# Mutations in a minibinder against a Debaryomycetaceae thioesterase

The target was a thioesterase from the yeast family Debaryomycetaceae. Its site combined a β-strand, a neighbouring helix and nearby loops.

Target sequence: MIAKVLKLGFLFLLVTSHKTLPFAYVVRFYYHAIQGFFLSRLKYLATKSNSFGYNSPKDLFTWVTLRSHASPLEIDMYMHKSNSTYFLDLDIARTKLLTRLLQKFWWACYDNDQGKFKSKHTLSNIPYTPVATVQCRFIKELKPFQKYDISSRILAWDDKWLFVLSKFVTKKKGEEVINAIALTKYVLKNGRITVAPKEYLEICGFLSEENDKINQKNYQLVTSLVDVQDLENVAKVMA

Starting minibinder, 78 residues: GKTVTVETDEGRAVVVFSDNGLARVDIKAKEPMAAYRFFFIGEFILAMENFRVYAVTVTYDEDEDAWFMEVFAEKIHN

Structure prediction before any mutation:
């Protein structure tokens, strides 16, 4: 009897909490990485262009969306999504963005198109992307089972750092409601060498005079950010 | 002010309650998943004292090879 109750309880948790199971995070994370790299390889080789369609300066600041829901295992004692679980969602959403948007650069490294590496067709040629800082402002709670979107975009860059803006959004009466905003600072590194954003954005075909002007405006907003609560204002006034 | 510390071999969290209706959690952890677990624990402690988190900063320090989180919270008033 006790074993049957435990099995039924475990099955109930599996069905209602699938996104928060130990393997679910790893599967969700690697699903987007694998889809962005390996499942797209043949399409990329056929055209030598981004297989997701991000090929021109107009595409640089595109929002890429991950859909999700508030799992019961994410709920805190106030009956809403725990703030700590937002960062797991952010990891997955940002992975979806970068694997798709920067696809040409990742394959250029793998193929050694720039001639910087000893060999070609090697995953070790691909830079790693450590996160330096994440700032998150929590605005409105997410309730159990509530569906939401996490939309992420490149916001700005300088000679070292890439800044990605993410927002958690729901709809109320047909209007977008922002539940949380996050700003992530990345650096791309190959060993000890920093890969400059201009290098990989140029390879992807995203640089233009128009985008440089947009970047100058948005970079000022990022560097002027003193209090994390001011992230809402960045989202309002950014280009 | 009241202080609560939770420490393991993975890291630590220090919850500090100020007399002005503000609180914070300072976290140091070896890995990002450990930092998120300490954040969850700190959030639970804050909730027991009727505090709500409004902002978080996460930083990776390459020199210490460690993750730092600053969690900012305010007293809930009805």
């Amino acid at each position: 009897m006790i074993a049957k109750v435990l099995k039924l309880g475990f099955l109930f948790l599996l069905v209602t909490s699938h996104k928060t199971l130990p393997f679910a995070y790893v599967v969700r994370f690697y699903y987007h990485a694998i889809q962005g790299f390996f499942l797209s390889r043949l399409k990329y080789l056929a055209t030598k262009s981004n297989s997701f369609g991000y090929n021109s300066p107009k595409d640089l600041f595109t929002w890429v969306t991950l859909r999700s829901h508030a799992s019961p295992l994410e709920i805190d004692m106030y009956m809403h999504k725990s703030n700590s679980t937002y960062f797991l969602d952010l990891d997955i959403a940002r992975t979806k963005l970068l694997t798709r948007l920067l696809q040409k650069f990742w394959w250029a490294c793998y193929d050694n198109d720039q001639g910087k590496f000893k060999s070609k067709h090697t995953l070790s040629n691909i830079p790693y992307t450590p996160v330096a800082t994440v700032q998150c402002r929590f605005i409105k709670e997410l309730k159990p089972f509530q569906k939401y979107d996490i939309s992420s975009r490149i916001l700005a860059w300088d000679d070292k750092w890439l800044f990605v803006l993410s927002k958690f959004v729901t709809k109320k009466k047909g209007e977008e409601v922002i539940n949380a905003i996050a700003l992530t600072k990345y650096v791309l590194k190959n060993g000890r060498i920093t890969v400059a954003p201009k290098e990989y954005l140029e390879i992807c075909g995203f640089l233009s005079e128009e985008n440089d002007k947009i970047n100058q405006k948005n970079y000022q907003l990022v560097t002027s950010l003193v209090d994390v609560q001011d992230l809402e204002n960045v989202a309002k006034v950014m280009a | 002010g009241k202080t609560v510390t939770v420490e393991t071999d993975e890291g630590r969290a220090v919850v500090v309650f100020s007399d002005n209706g503000l609180a914070r959690v300072d976290i140091k952890a070896k890995e990002p998943m450990a930092a998120y677990r300490f954040f969850f624990i700190g959030e639970f402690i804050l909730a027991m004292e009727n505090f709500r988190v409004y902002a978080v900063t996460v930083t990776y320090d390459e020199d210490e090879d460690a993750w730092f989180m600053e969690v900012f919270a305010e007293k809930i008033h009805n």

All structures and binding outcomes described here were predicted by computer, not measured.

In the starting complex, binder strand 4 paired with the target strand spanning Ala132 to Phe138. Binder helix 1 lay across target residues from Asp76 to Leu88. Each candidate was made from, and compared with, the best design so far, called the template.

## V56A

Binder Val56, in strand 4, rested against target Phe87 and Phe138 and shared a backbone hydrogen bond with target Cys136. In summary, V56A was a large predicted improvement, and the candidate became the template.

Alanine kept these contacts, while binder Phe39, Val58 and Met69 gained contacts with target Phe138, Val134 and Phe87, respectively. Removing the β-branched side chain probably let the surrounding surfaces fit more closely.

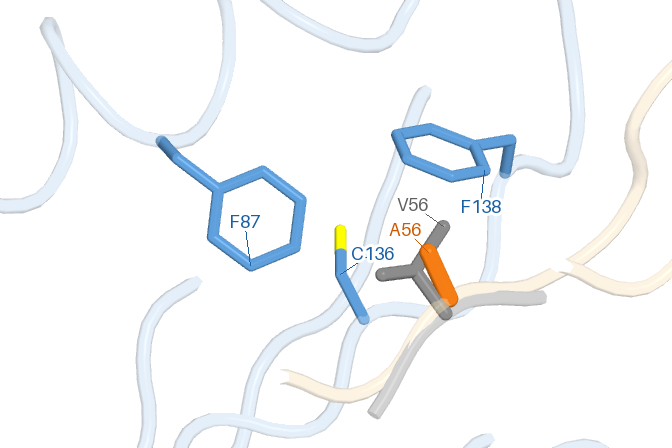
V56A beside target Phe87, Cys136 and Phe138, with the old side chain gray, the new one orange and target residues blue. Throughout, dashed lines are the polar contacts of just the one model drawn; the text counts only contacts that most of the models share.

## A56M and T59Y

In binder strand 4, Ala56 met target Phe87 and Phe138, while Thr59 only grazed target Ala132 and Thr133. Predicted binding was impaired in this candidate.

Met56 added packing against target Cys136, and Tyr59 against target Thr133, but binder Met69 lost target Phe87. The added bulk may have disturbed the fit, although neither mutation was tested alone.

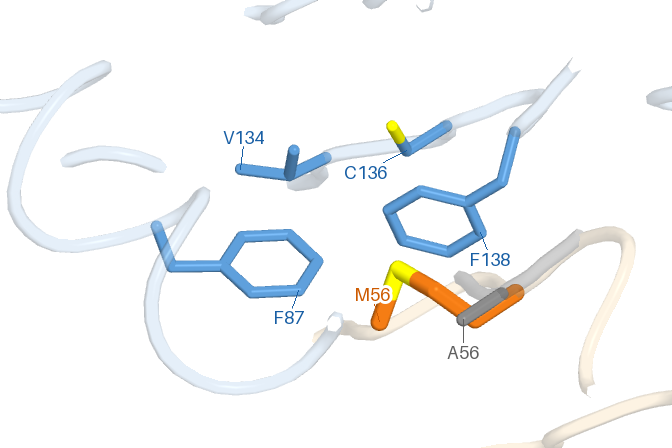
A56M with target Phe87, Val134, Cys136 and Phe138.

## P32K and A47Q

In binder helix 1, Pro32 had no stable target contact. Ala47 touched target Met77 and Tyr78, hydrogen-bonding to the latter through its backbone. The pair appeared to leave predicted affinity higher, and both mutations were carried forward.

Lys32 formed a salt bridge with target Asp91, which also gained a hydrogen bond from binder Tyr36. Gln47 kept the alanine's contacts and hydrogen-bonded to target Asp76. Giving either acidic residue a polar partner could account for the gain.

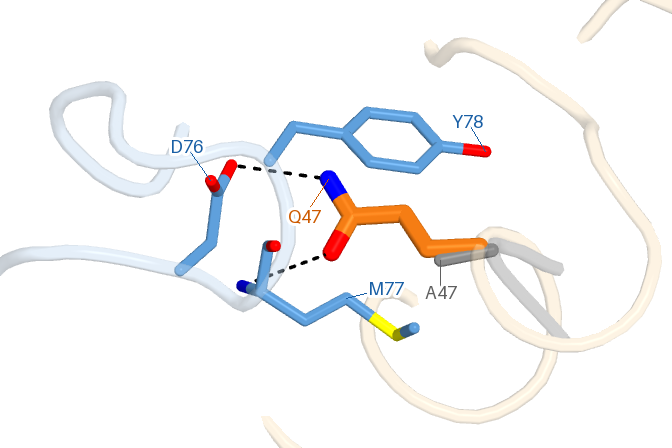
A47Q with target Asp76, Met77 and Tyr78.

## N50K and V53Y

Binder Asn50, in a loop, brushed target Tyr78, and Val53, in strand 4, sat against target Asn83 and Phe138. Overall, the pair was a large predicted setback.

Both replacements kept the same partners, but hydrogen bonds were lost between binder Glu43 and target Asn83 and between binder Tyr36 and target Asp91. The larger ring at position 53 may have nudged helix 1, though an effect of Lys50 could not be excluded.

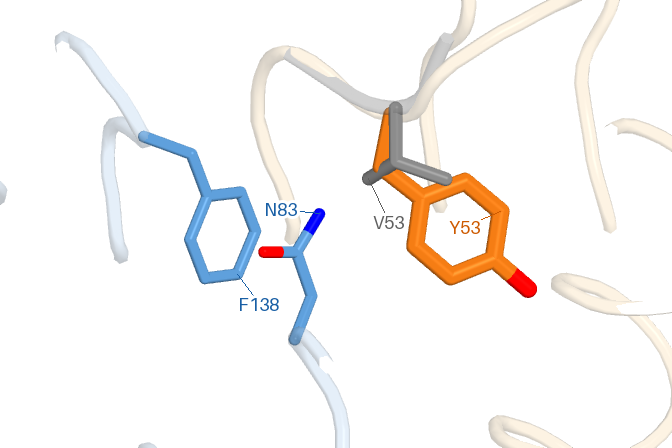
V53Y with target Asn83 and Phe138.

## V6I

Binder Val6, in strand 1, made no lasting contact with the target. In modelled binding, the V6I candidate was essentially unchanged, and the template was kept. Isoleucine made no lasting contact either, consistent with a position outside the interface.

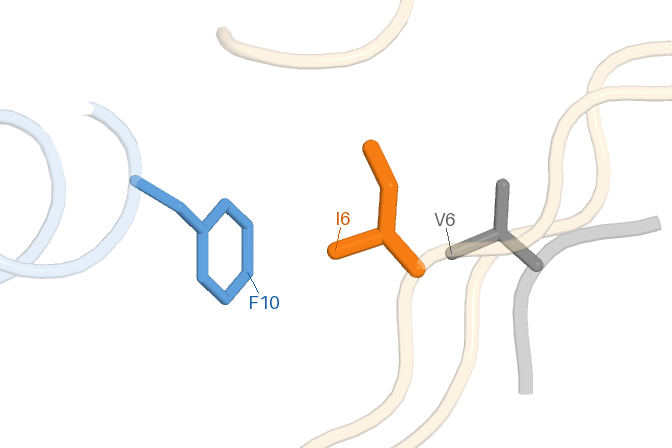
V6I shown with target Phe10.

## F40Q and A56M

Binder Phe40, in helix 1, leaned on target Ser82, and Ala56 on target Phe87 and Phe138. These mutations seemed to leave predicted affinity where it was, and neither was retained.

Gln40 only skimmed target Ser84, while Met56 again packed against target Cys136. Other contacts were exchanged: target Phe87, for example, lost binder Phe39 but gained binder Lys32. Methionine could evidently be accommodated in this combination, so size alone seemed not to govern position 56.

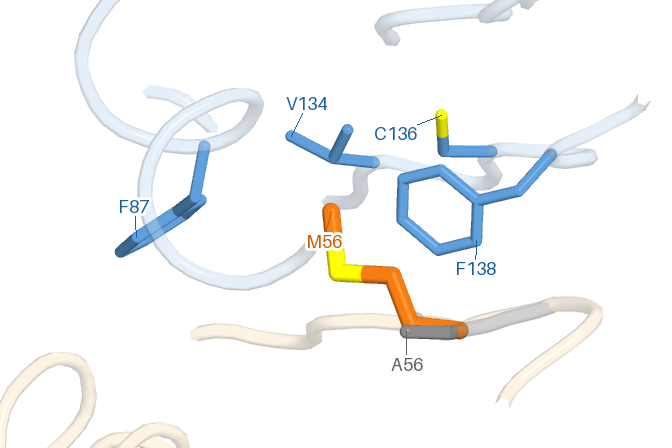
A56M among target Phe87, Val134, Cys136 and Phe138.

## Y54K

Binder Tyr54, in strand 4, touched target Gln229 and hydrogen-bonded through its backbone to target Arg137 and Phe138. Y54K amounted to a neutral change in the prediction and was not adopted.

Lysine kept only the backbone bond to target Phe138, suggesting that the tyrosine ring contributed little.

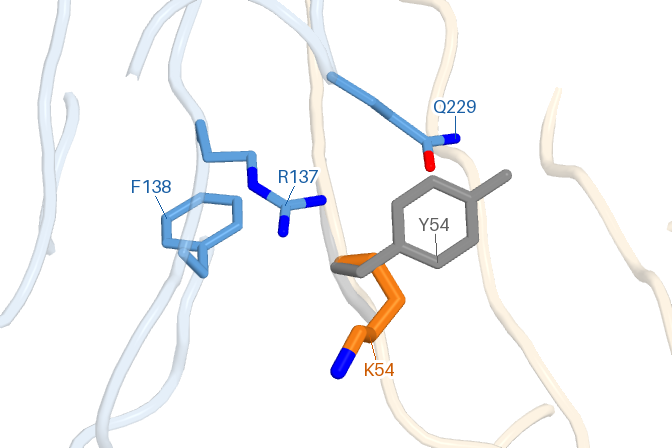
Y54K with target Arg137, Phe138 and Gln229.

## E43R and M69V

Binder Glu43, in helix 1, hydrogen-bonded to target Ser82 and Asn83, close to the like charge of target Asp76. Binder Met69, in strand 5, touched target Phe87. Computed binding was severely impaired.

Arg43 formed salt bridges with target Asp76 and Glu141 and still bonded to target Asn83, but lost the hydrogen bonds to that residue's backbone and to target Ser82. Val69 fell out of contact, and binder Phe39 and Val58 lost some packing. The new charge pairs apparently could not offset these losses, which could have stemmed from either mutation.

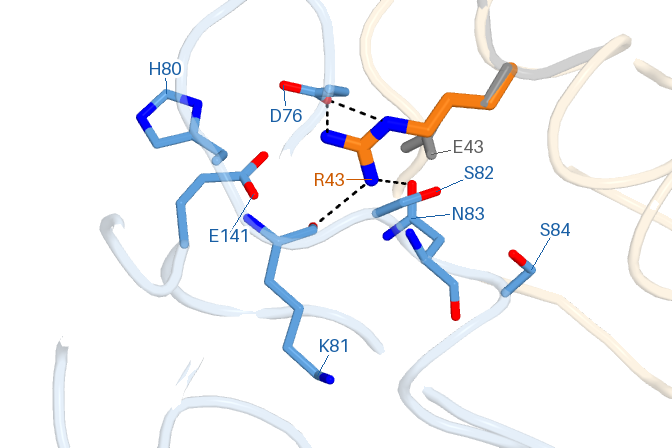
E43R with target Asp76, Lys81, Ser82, Asn83 and Glu141.

## E43F and I76L

This candidate replaced binder Glu43, the hydrogen-bond partner of target Ser82 and Asn83, and binder Ile76, a loop residue resting on target Tyr78. The pair appeared to leave predicted affinity far lower.

Phe43 lay against target Asp76, Ser82 and Asn83 without hydrogen bonds, and Leu76 had no stable contact. Covering polar groups with a ring that cannot satisfy them was a likely cost, even with the charge repulsion removed.

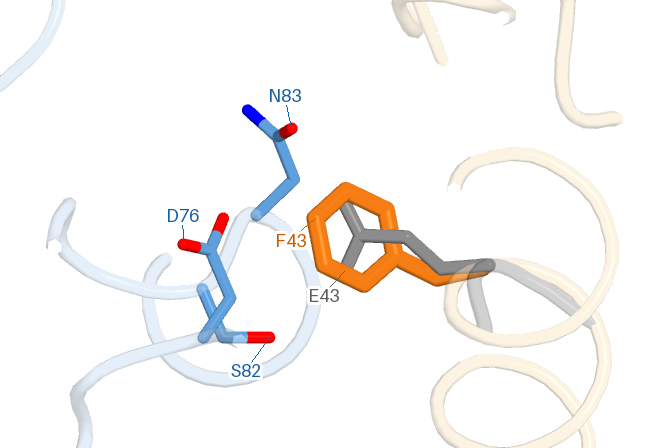
E43F with target Asp76, Ser82 and Asn83, the old binder overlaid on the new pose.

## F40Y and F44I

In binder helix 1, Phe40 contacted target Ser82, and Phe44 target Met77. The net prediction was a neutral change, so the template stood.

Tyr40 added a hydrogen bond to the backbone of target Ile75, and Ile44 touched target Asp76 as well as Met77. An aliphatic side chain seemed adequate at position 44, and the extra contacts brought no evident benefit.

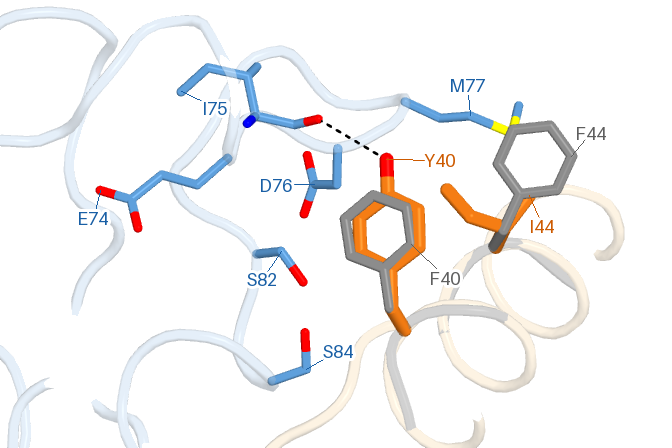
F40Y and F44I with target Ile75, Asp76, Met77 and Ser82.

## Y36V

Binder Tyr36, in helix 1, lay on target Phe87 and Leu88 and hydrogen-bonded to target Asp91. Expected binding was about the same for Y36V, which was not kept.

Valine touched target Ser84 and Leu88, while binder Val58 and Met69 lost their packing against target Val134 and Phe87. Neither the ring nor its hydrogen bond appeared essential.

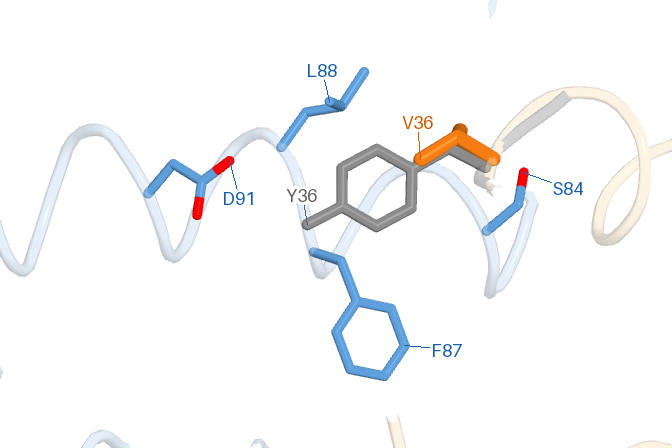
Y36V with target Ser84, Phe87, Leu88 and Asp91.

## I76L

Binder Ile76, the loop residue against target Tyr78, was next mutated alone. I76L seemed to leave modelled affinity where it was, and the template was unchanged.

Leucine preserved the contact. This tolerance pointed to E43F as the main cause of the loss when the two were combined.

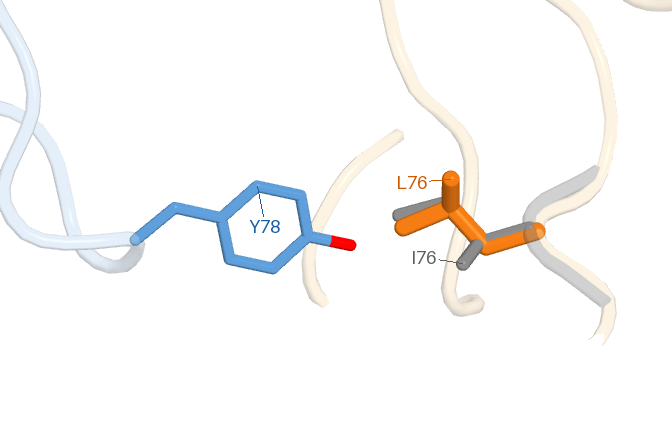
I76L with target Tyr78.

## Y36F and Y60L

Binder Tyr36 contacted target Phe87, Leu88 and Asp91, while Tyr60, in strand 4, paired with the backbone of target Ala132. Taken together, the mutations were a predicted setback.

Phe36 kept its packing but lacked the hydrogen bond to target Asp91, and Leu60 kept the backbone pairing. Binder Val58 and Met69 lost packing. Because the neutral Y36V shared these losses, Y60L was the likelier cause, although the contacts did not show why.

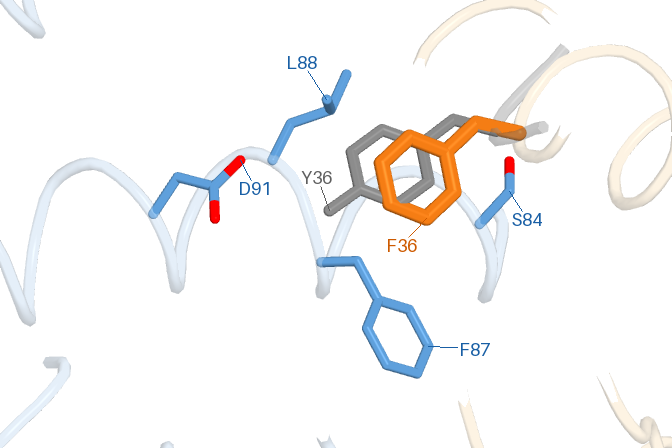
Y36F with target Ser84, Phe87, Leu88 and Asp91.

## F39W

Binder Phe39, in helix 1, nestled among target Asn83, Ser84, Phe87 and Phe138. In predicted binding, the F39W candidate was impaired.

Tryptophan reached the same residues, but target Ser82 lost its contacts with binder Phe40 and Glu43, and target Asp91 its hydrogen bond with binder Tyr36. The larger ring probably displaced its neighbours along the helix.

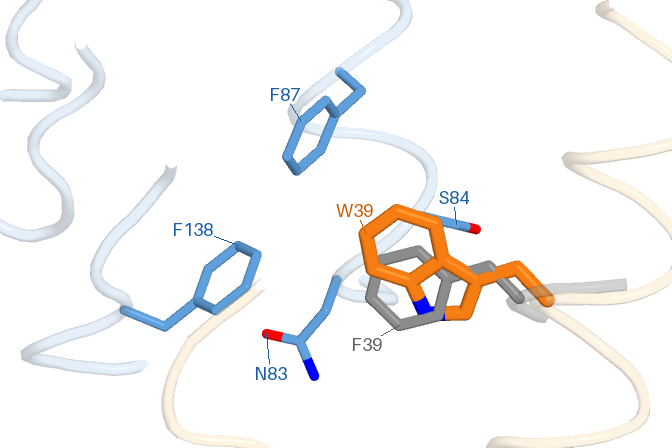
F39W with target Asn83, Ser84, Phe87 and Phe138.

## F39Q and E62M

Binder Phe39 spanned the target's helix and strand, and Glu62, in a binder loop, formed a salt bridge with target Lys189. The pair appeared to leave computed affinity lower.

Gln39 retained only target Ser84 and Phe87, Met62 scarcely reached target Lys189, and binder Glu43 lost its hydrogen bond to target Ser82. Reduced aromatic packing, the missing salt bridge or both may have been responsible.

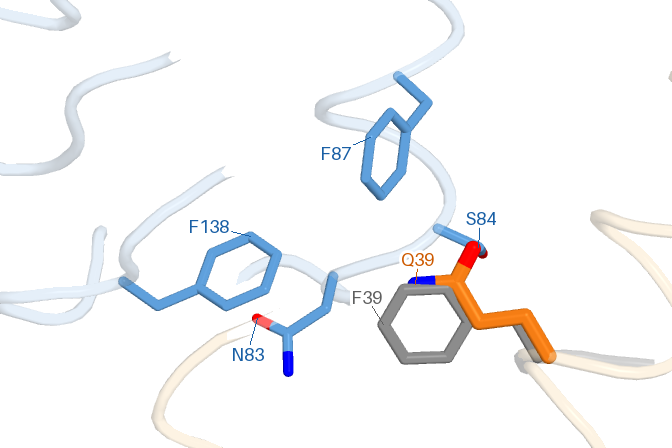
F39Q with target Asn83, Ser84, Phe87 and Phe138.

## F40G and V58L

Binder Phe40 touched target Ser82. Binder Val58, in strand 4, contacted target Phe87 and Val134 and paired with the latter's backbone. In sum, the candidate was a predicted improvement and became the template.

Gly40 made only glancing contact with target Ser84, and Leu58 kept the valine's partners. Binder Tyr36 and Thr59 gained packing against target Asp91 and Thr133, respectively. Leucine may have filled the hydrophobic patch better, or removing the ring may have let helix 1 settle; the two effects were not separated.

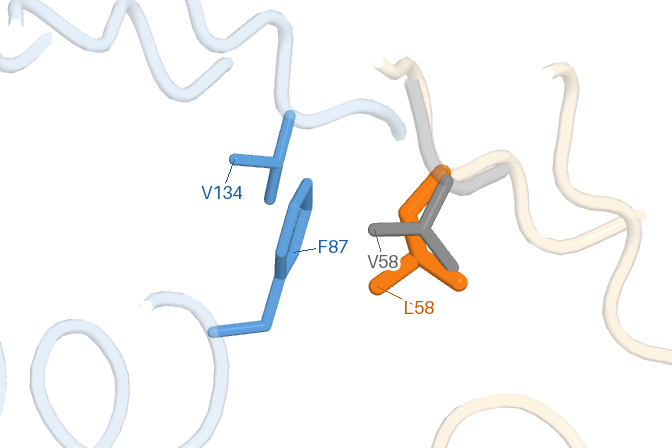
V58L with target Phe87 and Val134.

## L58D and Y60E

Binder Leu58 covered target Phe87 and Val134, and Tyr60 paired with target Ala132. Predicted binding was greatly impaired.

Both positions kept their backbone hydrogen bonds, but Asp58 no longer packed against target Val134. Binder Tyr36 lost target Asp91, and binder Phe51 its backbone bond to target Tyr78. Burying a carboxylate against a hydrophobic surface was probably costly, and Glu60 may have added to the loss.

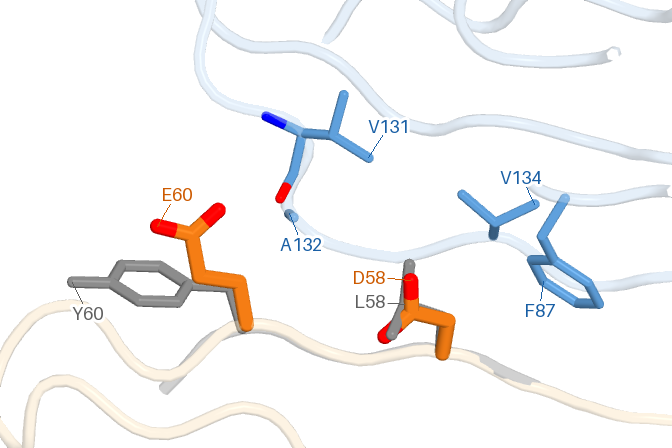
L58D and Y60E with target Phe87, Val131, Ala132 and Val134.

## Final design: P32K, F40G, A47Q, V56A and V58L

The best design was predicted to bind far better than the starting one, and its interface was modelled with confidence.

Final sequence: GKTVTVETDEGRAVVVFSDNGLARVDIKAKEKMAAYRFFGIGEFILQMENFRVYAATLTYDEDEDAWFMEVFAEKIHN

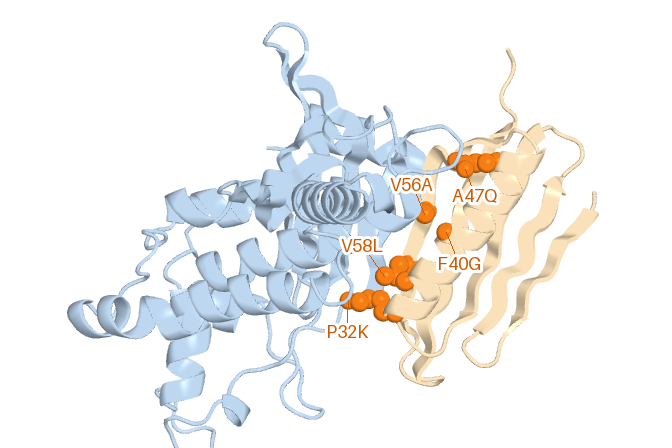
The final complex, with the target pale blue, the binder pale orange and side chains that differ from the start as orange spheres.

The predictions favored a binder whose strand 4 paired with the target strand through positions 54, 56, 58 and 60. Alanine at 56, facing target Phe87 and Phe138, gave the clearest individual gain, and position 58 suited a hydrophobic residue such as leucine. On helix 1, they favored phenylalanine at 39 and glutamate at 43, the latter hydrogen-bonded to target Ser82 and Asn83. Binder Lys32 and Gln47, facing target Asp91 and Asp76, were favored as a pair, as were binder Gly40 and Leu58. Binder positions 6, 36, 40, 44, 54 and 76 tolerated at least some substitution.

The predictions disfavored valine at binder position 56 and tryptophan at 39. On the less direct evidence of paired mutations, they also argued against arginine or phenylalanine at 43, glutamine at 39, tyrosine at 53, leucine at 60, and acidic residues at 58 and 60.